# Shaping a nanobody against V-type ATP synthase subunit E

A histidine sits on a helix of bacterial V-type ATP synthase subunit E, with arginines and leucines nearby. This mixed patch is the site our nanobody faces.

Target sequence: MTANQDSTEKLREEILTDARTEGEKIIIRARQDAEAFLTNAAAEARGVRQERLDQARAEAARRSALILATVPMEADRFRAARIEALLESVHEEARQRLLAREGFEYNETMIGLASHAIRRMAGTAFTVKCSGMGKPATDNSLADEIASRVGRPVSITVSYEQDTTGDGVVIEDAEAHQIWDNRLLKRLERLWPDLRRQIALGAAFVAETESKGDNP

Starting nanobody: QVQLQESGGGLVQAGGSLRLSCATSTHLSSIYAMAWFRQAPGKEREFVAVLRFIGGVPDYANSVKNRFTISRDNAKNTVYLQMNSLKPEDTAVYYCAAYLFLEDRLTPADVDNWGQGTQVTVSS

Backbone model:
Amino acid sequence: MTANQDSTEKLREEILTDARTEGEKIIIRARQDAEAFLTNAAAEARGVRQERLDQARAEAARRSALILATVPMEADRFRAARIEALLESVHEEARQRLLAREGFEYNETMIGLASHAIRRMAGTAFTVKCSGMGKPATDNSLADEIASRVGRPVSITVSYEQDTTGDGVVIEDAEAHQIWDNRLLKRLERLWPDLRRQIALGAAFVAETESKGDNP
Amino acid sequence: QVQLQESGGGLVQAGGSLRLSCATSTHLSSIYAMAWFRQAPGKEREFVAVLRFIGGVPDYANSVKNRFTISRDNAKNTVYLQMNSLKPEDTAVYYCAAYLFLEDRLTPADVDNWGQGTQVTVSS
């Protein structure tokens, strides 16, 4: 082996060593690039996942808020419908009981209605037109009963009339030409707006307690 | 004729409480409304509280609001006035009143039946 062969062998080993070193550097960079790619992809995937969860949570919150916002409006409509049904049922029941004279003494009620009206009227002479009563054969006692309850000196004439509109009394003041129509069904219709208001106020309180699960 | 009987009046210290009762001779269902009025010496009879039996919502004079409560017991045909945080200005004769008719304006002139009255005296 000559000195030139030893030099040639040494140069070959240096070239191969340099080639291995460059190869190792290439492999290290490739691994670093691959790890940076996977790290960035994992971070991006976590970002996309978090954004989708945030969107799903926002949508669930929006749907929940919509459902909760509509419950009070439907509850209010249900209460209103129940109050209207109650009012209609009470009105019709009152009509039926008045027609049937149920739950009151007819003659006593007529005396009370006539005397109540006359107490609130000016003057001293009145005609009380009774409907739905048979005329007593020999009787001024109805006029006397009314006058006694009025509590002032008054002259009362009772007229027994056949009336096509039904039961009750009509009171006329001969001096002032005032008329009080206390026929029972007419009286009910006249007073119904105020009665309806009072019933509805009571039913609104009951409807509030029913939202707690109790029924009146 | 409806008869009214008050009870529960008396002497009480300022800040104290009393409950007035008004028993009726008839079912409360035959009465439109019941009220309490009071009259101090030298004054006109003034409104205190009313309970309309239709709807059942009470109403009060401003001077007694939040201190007095009107209520009823249908089984006993009785109306109550619970008076709390009493003041010397509340000293008066208290009257129970009944209104029998739906068109009554709930004024003293429209009262159909009065009770006899019960004295309430609030000392300083």

All structures and binding changes here are computational predictions, unconfirmed by measurement. Numbering runs sequentially along each chain, without an antibody scheme.

The nanobody's CDR3 loop reaches that histidine, H116, along with target arginines R119, R120 and R187 and leucines L113, L191 and L195. CDR1 and CDR2 meet the helix around target Q198. Mutations are always in the nanobody, and each mutant is compared with the baseline, the best design so far.

## F101Y/E103T

Q: Is F101Y/E103T predicted to gain or lose affinity?

A: It is predicted to lose a great deal. In the baseline, CDR3's F101 rests against target G112, L113 and H116, while E103 forms a salt bridge with target R187. Tyrosine adds a hydroxyl and threonine removes a charge. Either could explain why no reliable pose emerges.

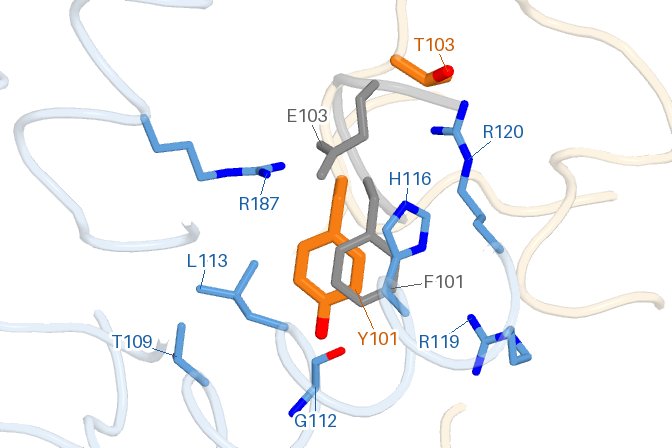
F101Y/E103T near target L113, H116 and R187, with old side chains gray, new ones orange and target residues blue. Only one of the repeated predictions is pictured each time, with dashes for its possible hydrogen bonds; the text follows the consensus of the predictions, so the two can differ.

## G55S/D104E

Q: Would G55S/D104E hurt the nanobody's modelled grip?

A: No, predicted binding holds about steady, and the baseline stays. Serine in CDR2 contacts target Q198, which glycine only brushes. E104 loses the aspartate's bonds to target H116 and R120. However, the pose shifts, and new hydrogen bonds from E103 to target H116 and from the L102 backbone to target R187 may compensate.

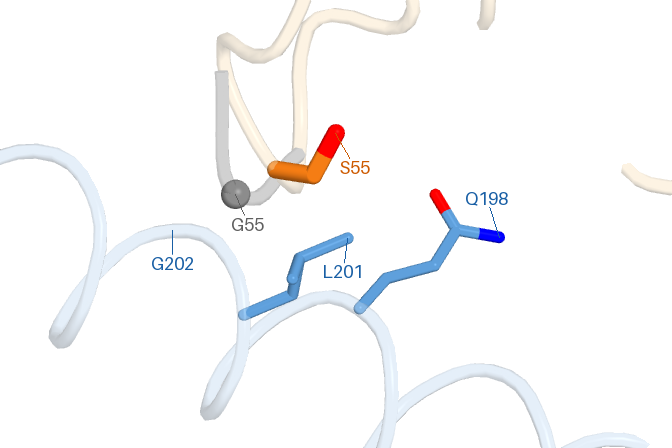
G55S beside target Q198, L201 and G202.

## R52L/E103Y

Q: True or false: R52L/E103Y would boost predicted affinity?

A: False; predicted affinity falls sharply. R52 in CDR2 normally lies against target Q198, and tyrosine at 103 cannot form a salt bridge with target R187. With no dependable pose and two charges removed together, the blame cannot be divided.

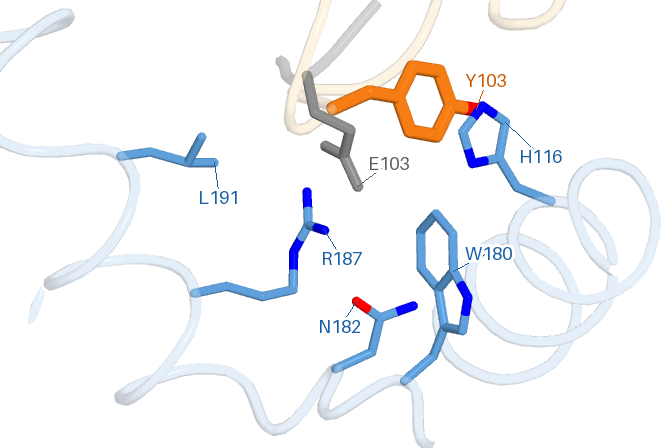
E103Y near target H116, R187 and L191.

## F101V/L102N

Q: Does F101V/L102N strengthen or weaken the modelled complex?

A: It is predicted to weaken it greatly. Valine has less reach than F101, and asparagine puts a polar amide where L102 meets target L191 and L195. Lost hydrophobic packing plausibly explains the lack of a convincing pose.

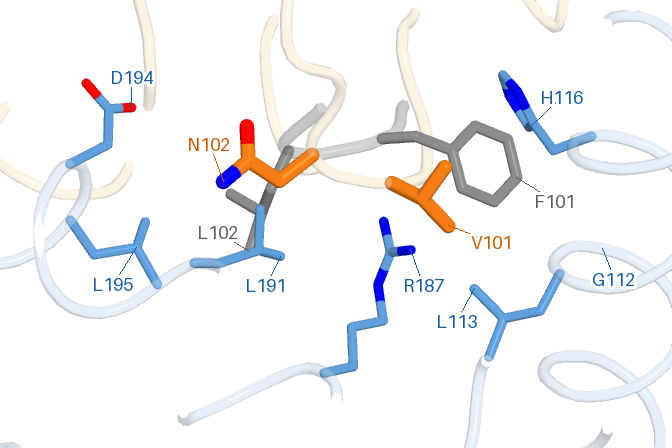
F101V/L102N near target L113, H116, L191 and L195.

## G55S/F101L/D104H

Q: Is G55S/F101L/D104H expected to gain or lose affinity?

A: It is expected to lose affinity. S55 again contacts target Q198. L101 keeps target L113 and H116 but no longer reaches G112, and H104 trades the bonds to target H116 and R120 for contact with D194. Leucine may be an incomplete substitute for the flat ring, though H104 could share the cost.

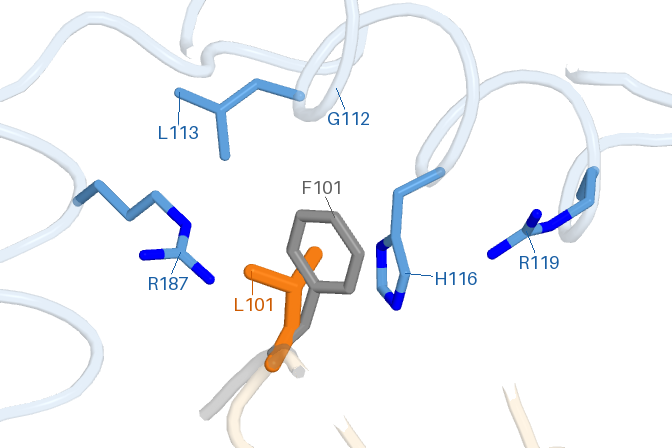
F101L beside target G112, L113 and H116.

## L102P/D104P

Q: Would L102P/D104P loosen the nanobody's predicted hold?

A: No, it improves predicted binding and becomes the baseline. P102 keeps contact with target L191 and gains a backbone hydrogen bond to R187. P104 gives up the aspartate's polar bonds and also settles against target L191, while nanobody E103 and D112 gain hydrogen bonds to target H116. Proline restricts the backbone, so the pair may hold CDR3 in a suitable shape while offering nonpolar rings to the leucine.

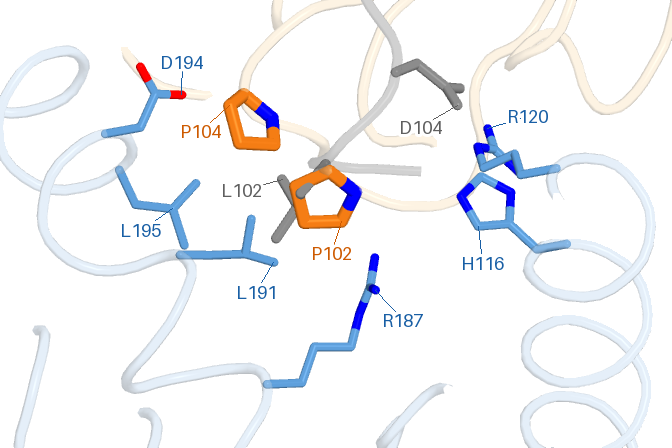
L102P/D104P near target H116, R187, L191 and L195.

## R52L/P102I

Q: True or false: R52L/P102I would tighten computed binding?

A: False; computed affinity drops steeply. Isoleucine could still suit target L191 chemically, but it lacks proline's backbone constraint. R52 now only grazes target Q198, so any importance it has may lie in supporting the nanobody's loops. No trustworthy pose is available to settle the matter.

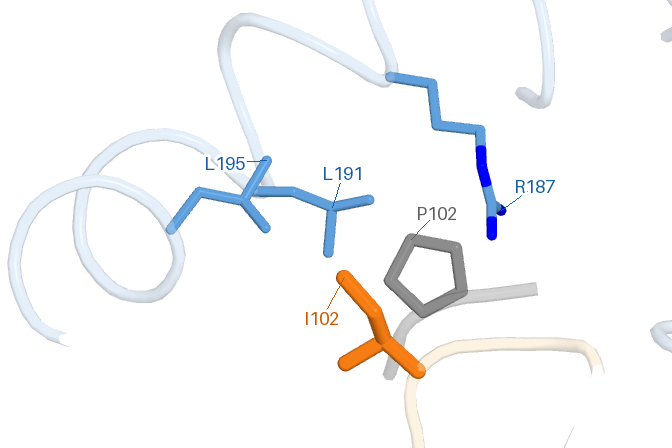
P102I near target R187, L191 and L195.

## P58A/R105S/V111I

Q: Does P58A/R105S/V111I make the modelled complex stronger or weaker?

A: Stronger, by prediction, so all three mutations carry forward. Their own contacts explain little: position 58 stays clear of the target, S105 just reaches target R120, and I111 skims target R119 as valine does. Elsewhere, nanobody Y32 and I54 gain packing against target Q198, and D110 against target H116. Removing a positive charge near the target's arginines may help, but R105S is not tested alone.

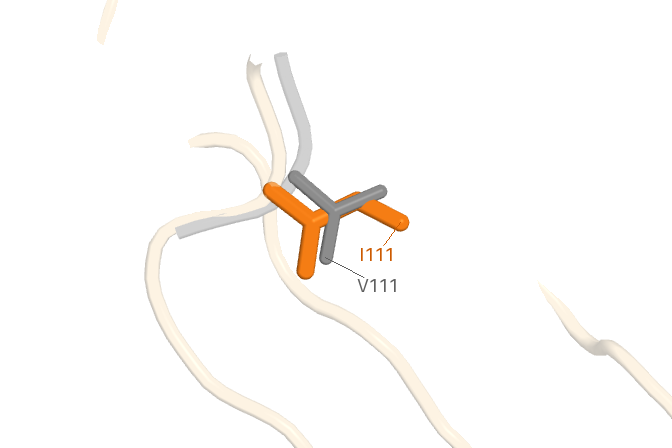
V111I, with no target residue close enough to draw.

## R52K/F101N/D112Q

Q: Is R52K/F101N/D112Q predicted to gain or lose affinity?

A: It is predicted to suffer a severe loss. Lysine preserves the charge at 52, but asparagine replaces the ring lying on target G112, L113 and H116, and glutamine removes the salt bridge to target R119. Any of these changes might account for the uncertain pose.

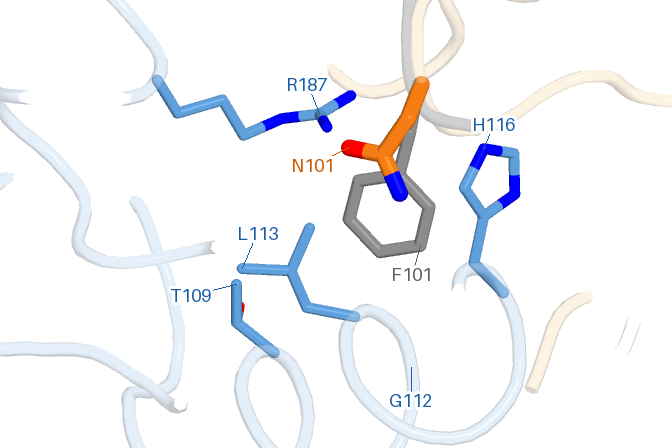
F101N laid onto the baseline pose, near target G112, L113 and H116.

## V57I/P108E/I111V

Q: Would V57I/P108E/I111V hurt computed binding?

A: No, predicted binding is about level, and the baseline is kept. I57 in CDR2 reaches target Q198 and L201, where valine now has no lasting contact. Position 108 stays off the target, and 111 still skims target R119. An added contact need not bring a net gain.

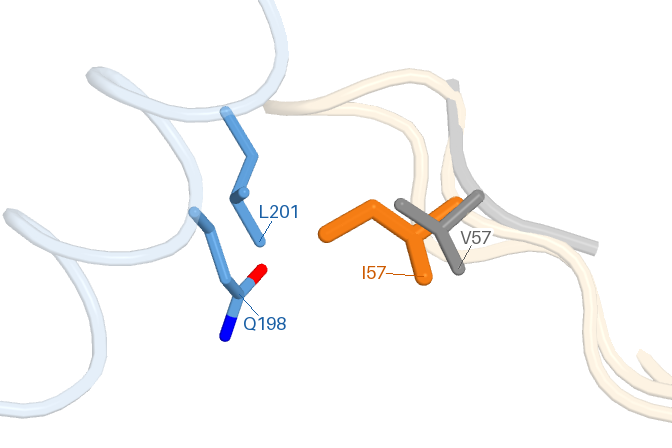
V57I beside target Q198 and L201.

## I54Y/F101Y/S105N

Q: True or false: I54Y/F101Y/S105N would raise modelled affinity?

A: False; modelled affinity goes far down. I54 in CDR2 fits against target Q198 and I199, F101 against target G112, L113 and H116, and S105 sits at the edge of target R120. Each replacement is larger, so crowding is possible, though no reliable pose confirms it.

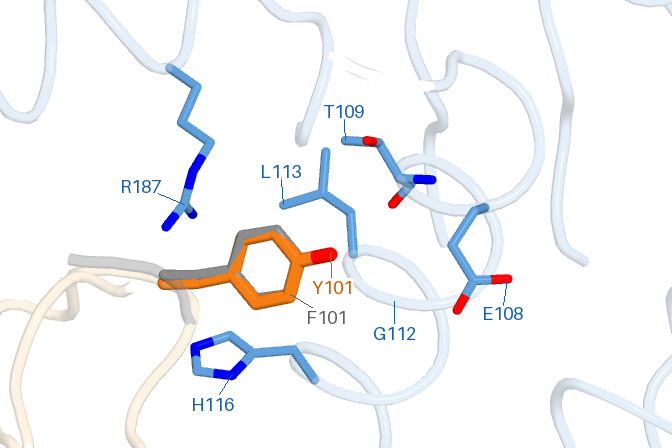
F101Y laid onto the baseline pose, near target T109, G112, L113 and H116.

## G55N/E103D/I111W

Q: Does G55N/E103D/I111W strengthen or weaken the computed pairing?

A: It weakens it substantially in the prediction. Aspartate keeps the charge of E103 but may be too short to link target H116 and R187. Added bulk at 55, near target Q198 and G202, or at 111, near target R119, could equally explain the unresolved pose.

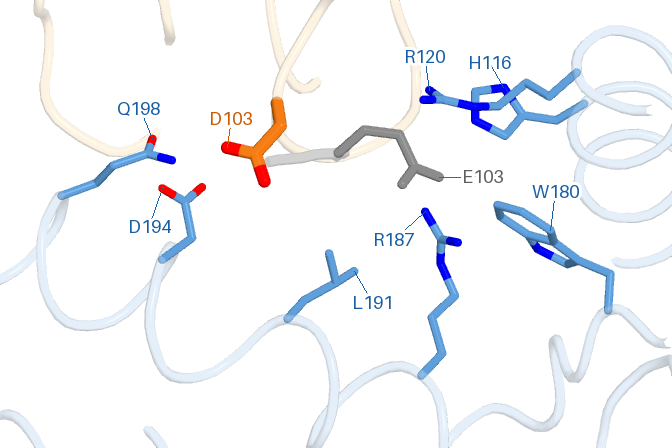
E103D laid onto the baseline pose, near target H116, R120 and R187.

## I54A/P102W/D110I

Q: Is I54A/P102W/D110I expected to win or lose affinity?

A: It is expected to lose heavily. Alanine shrinks the side chain covering target Q198 and I199, tryptophan needs much more room than proline against target L191 and L195, and isoleucine removes the salt bridge to target R120. The pose becomes unreliable, and no single cause stands out.

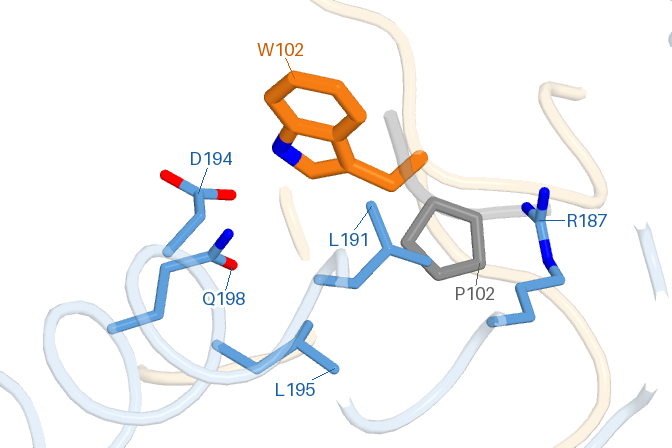
P102W laid onto the baseline pose, near target R187, L191 and L195.

## P102F/P104D/D110G

Q: Would P102F/P104D/D110G hurt the nanobody's modelled grip?

A: Yes, it weakens predicted binding. F102 retains proline's contacts and adds target D194. However, D104 exchanges packing on target L191 for a position near the like-charged D194, and G110 loses the salt bridge to target R120 and most contact with H116. These electrostatic costs probably outweigh the extra packing.

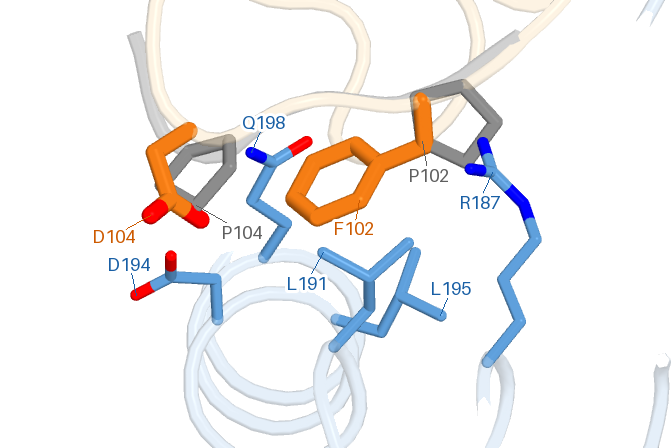
P102F/P104D near target R187, L191, D194 and L195.

## Y99I/P108E/I111V

Q: True or false: Y99I/P108E/I111V would boost computed affinity?

A: True, predicted affinity rises, and this becomes the baseline. Positions 99 and 108 have no steady target contact before or after. The restored V111 gains a backbone hydrogen bond to target R119, the S105 backbone gains one to target R120, and D110 gains one to target H116. Since P108E/I111V brings no gain alongside V57I, Y99I may help by reshaping CDR3, though it is never tried alone.

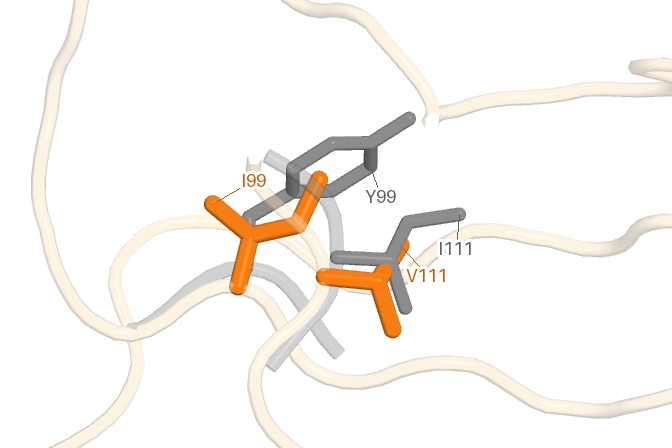
I111V and Y99I, with no target residue close enough to draw.

## Y32N/P104M/D112G

Q: Does Y32N/P104M/D112G firm up or weaken the predicted complex?

A: It is computed to weaken it greatly. Y32 in CDR1 both packs against and hydrogen bonds to target Q198, which asparagine may be too short to do. Methionine replaces the rigid ring on target L191, and glycine abandons the salt bridge to target R119. No convincing pose results.

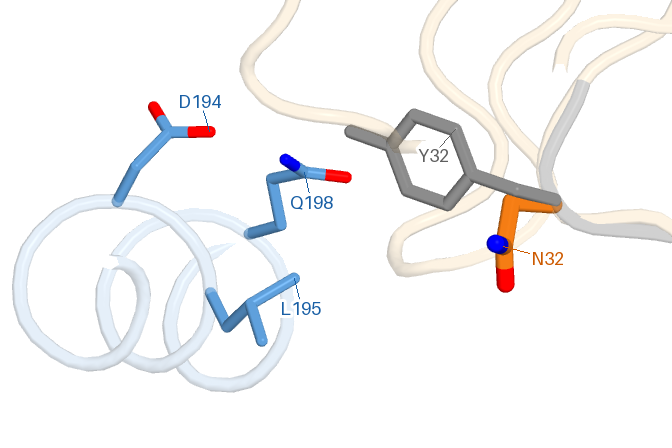
Y32N laid onto the baseline pose, near target D194, L195 and Q198.

## R52G/A109L/D112P

Q: Is R52G/A109L/D112P predicted to gain or lose affinity?

A: It is predicted to lose a lot. A109 nestles against target R119 and R120, bonding to R119 through its backbone, and leucine may not fit there. Proline removes the acid paired with target R119, and glycine strips away the R52 side chain. The pose is too uncertain to separate these effects.

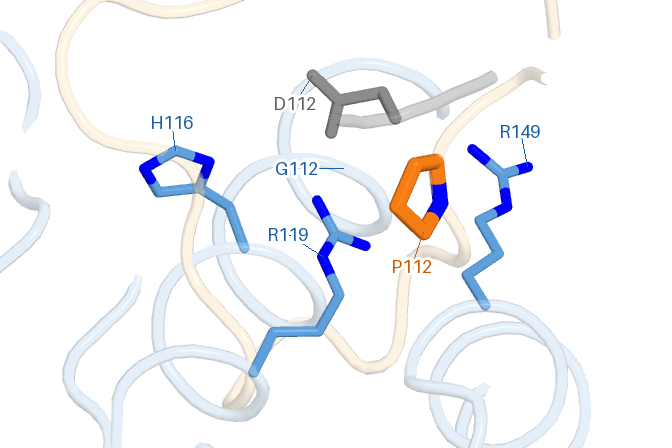
D112P laid onto the baseline pose, near target H116, R119 and R149.

## Y32N/G55R/F101D

Q: Would Y32N/G55R/F101D damage modelled binding?

A: Yes, predicted binding suffers badly. The mutant removes the rings lying on target Q198 and on G112, L113 and H116, and adds a long arginine near target G202. Burying aspartate beside a leucine is probably costly, but no dependable pose shows it.

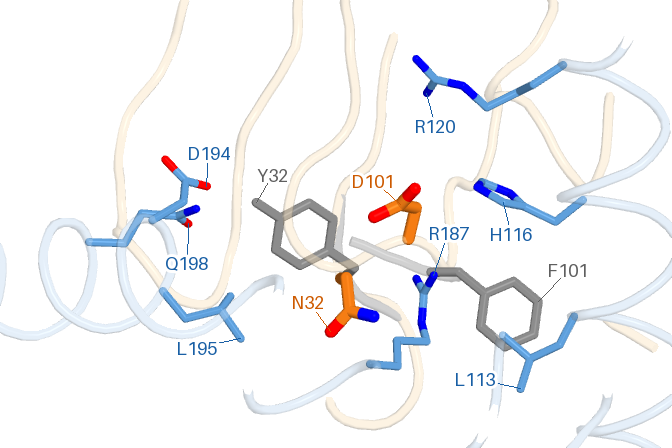
F101D and Y32N laid onto the baseline pose, near target L113, H116 and Q198.

## The resulting design

The best design carries P58A/Y99I/L102P/D104P/R105S/P108E, with position 111 back to valine. It has a confidently modelled interface and is predicted to bind far better than the start.

Final nanobody: QVQLQESGGGLVQAGGSLRLSCATSTHLSSIYAMAWFRQAPGKEREFVAVLRFIGGVADYANSVKNRFTISRDNAKNTVYLQMNSLKPEDTAVYYCAAILFPEPSLTEADVDNWGQGTQVTVSS

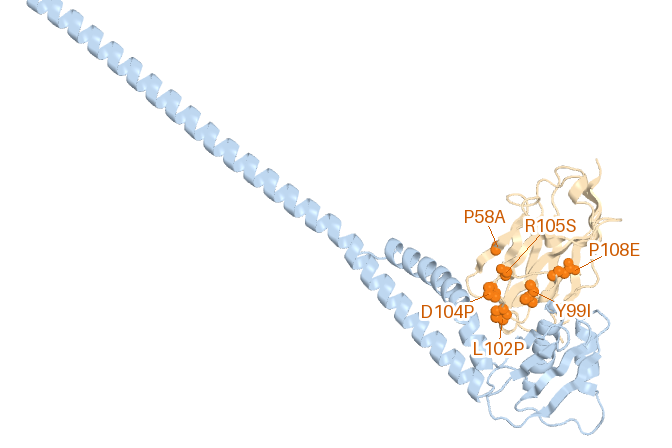
The whole complex, with the target pale blue, the nanobody pale orange and side chains that differ from the start as orange spheres.

## What this target wants

The predictions favor acids facing the target's arginines: nanobody E103 pairs with R187 and R190, D110 with R120, and D112 with R119. A small A109 fits against the last two arginines, which also take backbone hydrogen bonds from nanobody positions 105, 109 and 111.

For packing, they favor phenylalanine at 101 against target G112, L113 and H116, and compact, rigid prolines at 102 and 104 against target L191, with P102 also reaching L195. Nanobody Y32 supplies a ring and a hydrogen bond to target Q198, and the hydrophobic I54 covers target Q198 and I199.

The predictions argue against replacing F101, altering the three acids, or placing a negative charge close to target D194. They also favor keeping nanobody R52, despite its faint contact. Every mutant includes several mutations, so these preferences rest on combined changes, and none is proven for a single position.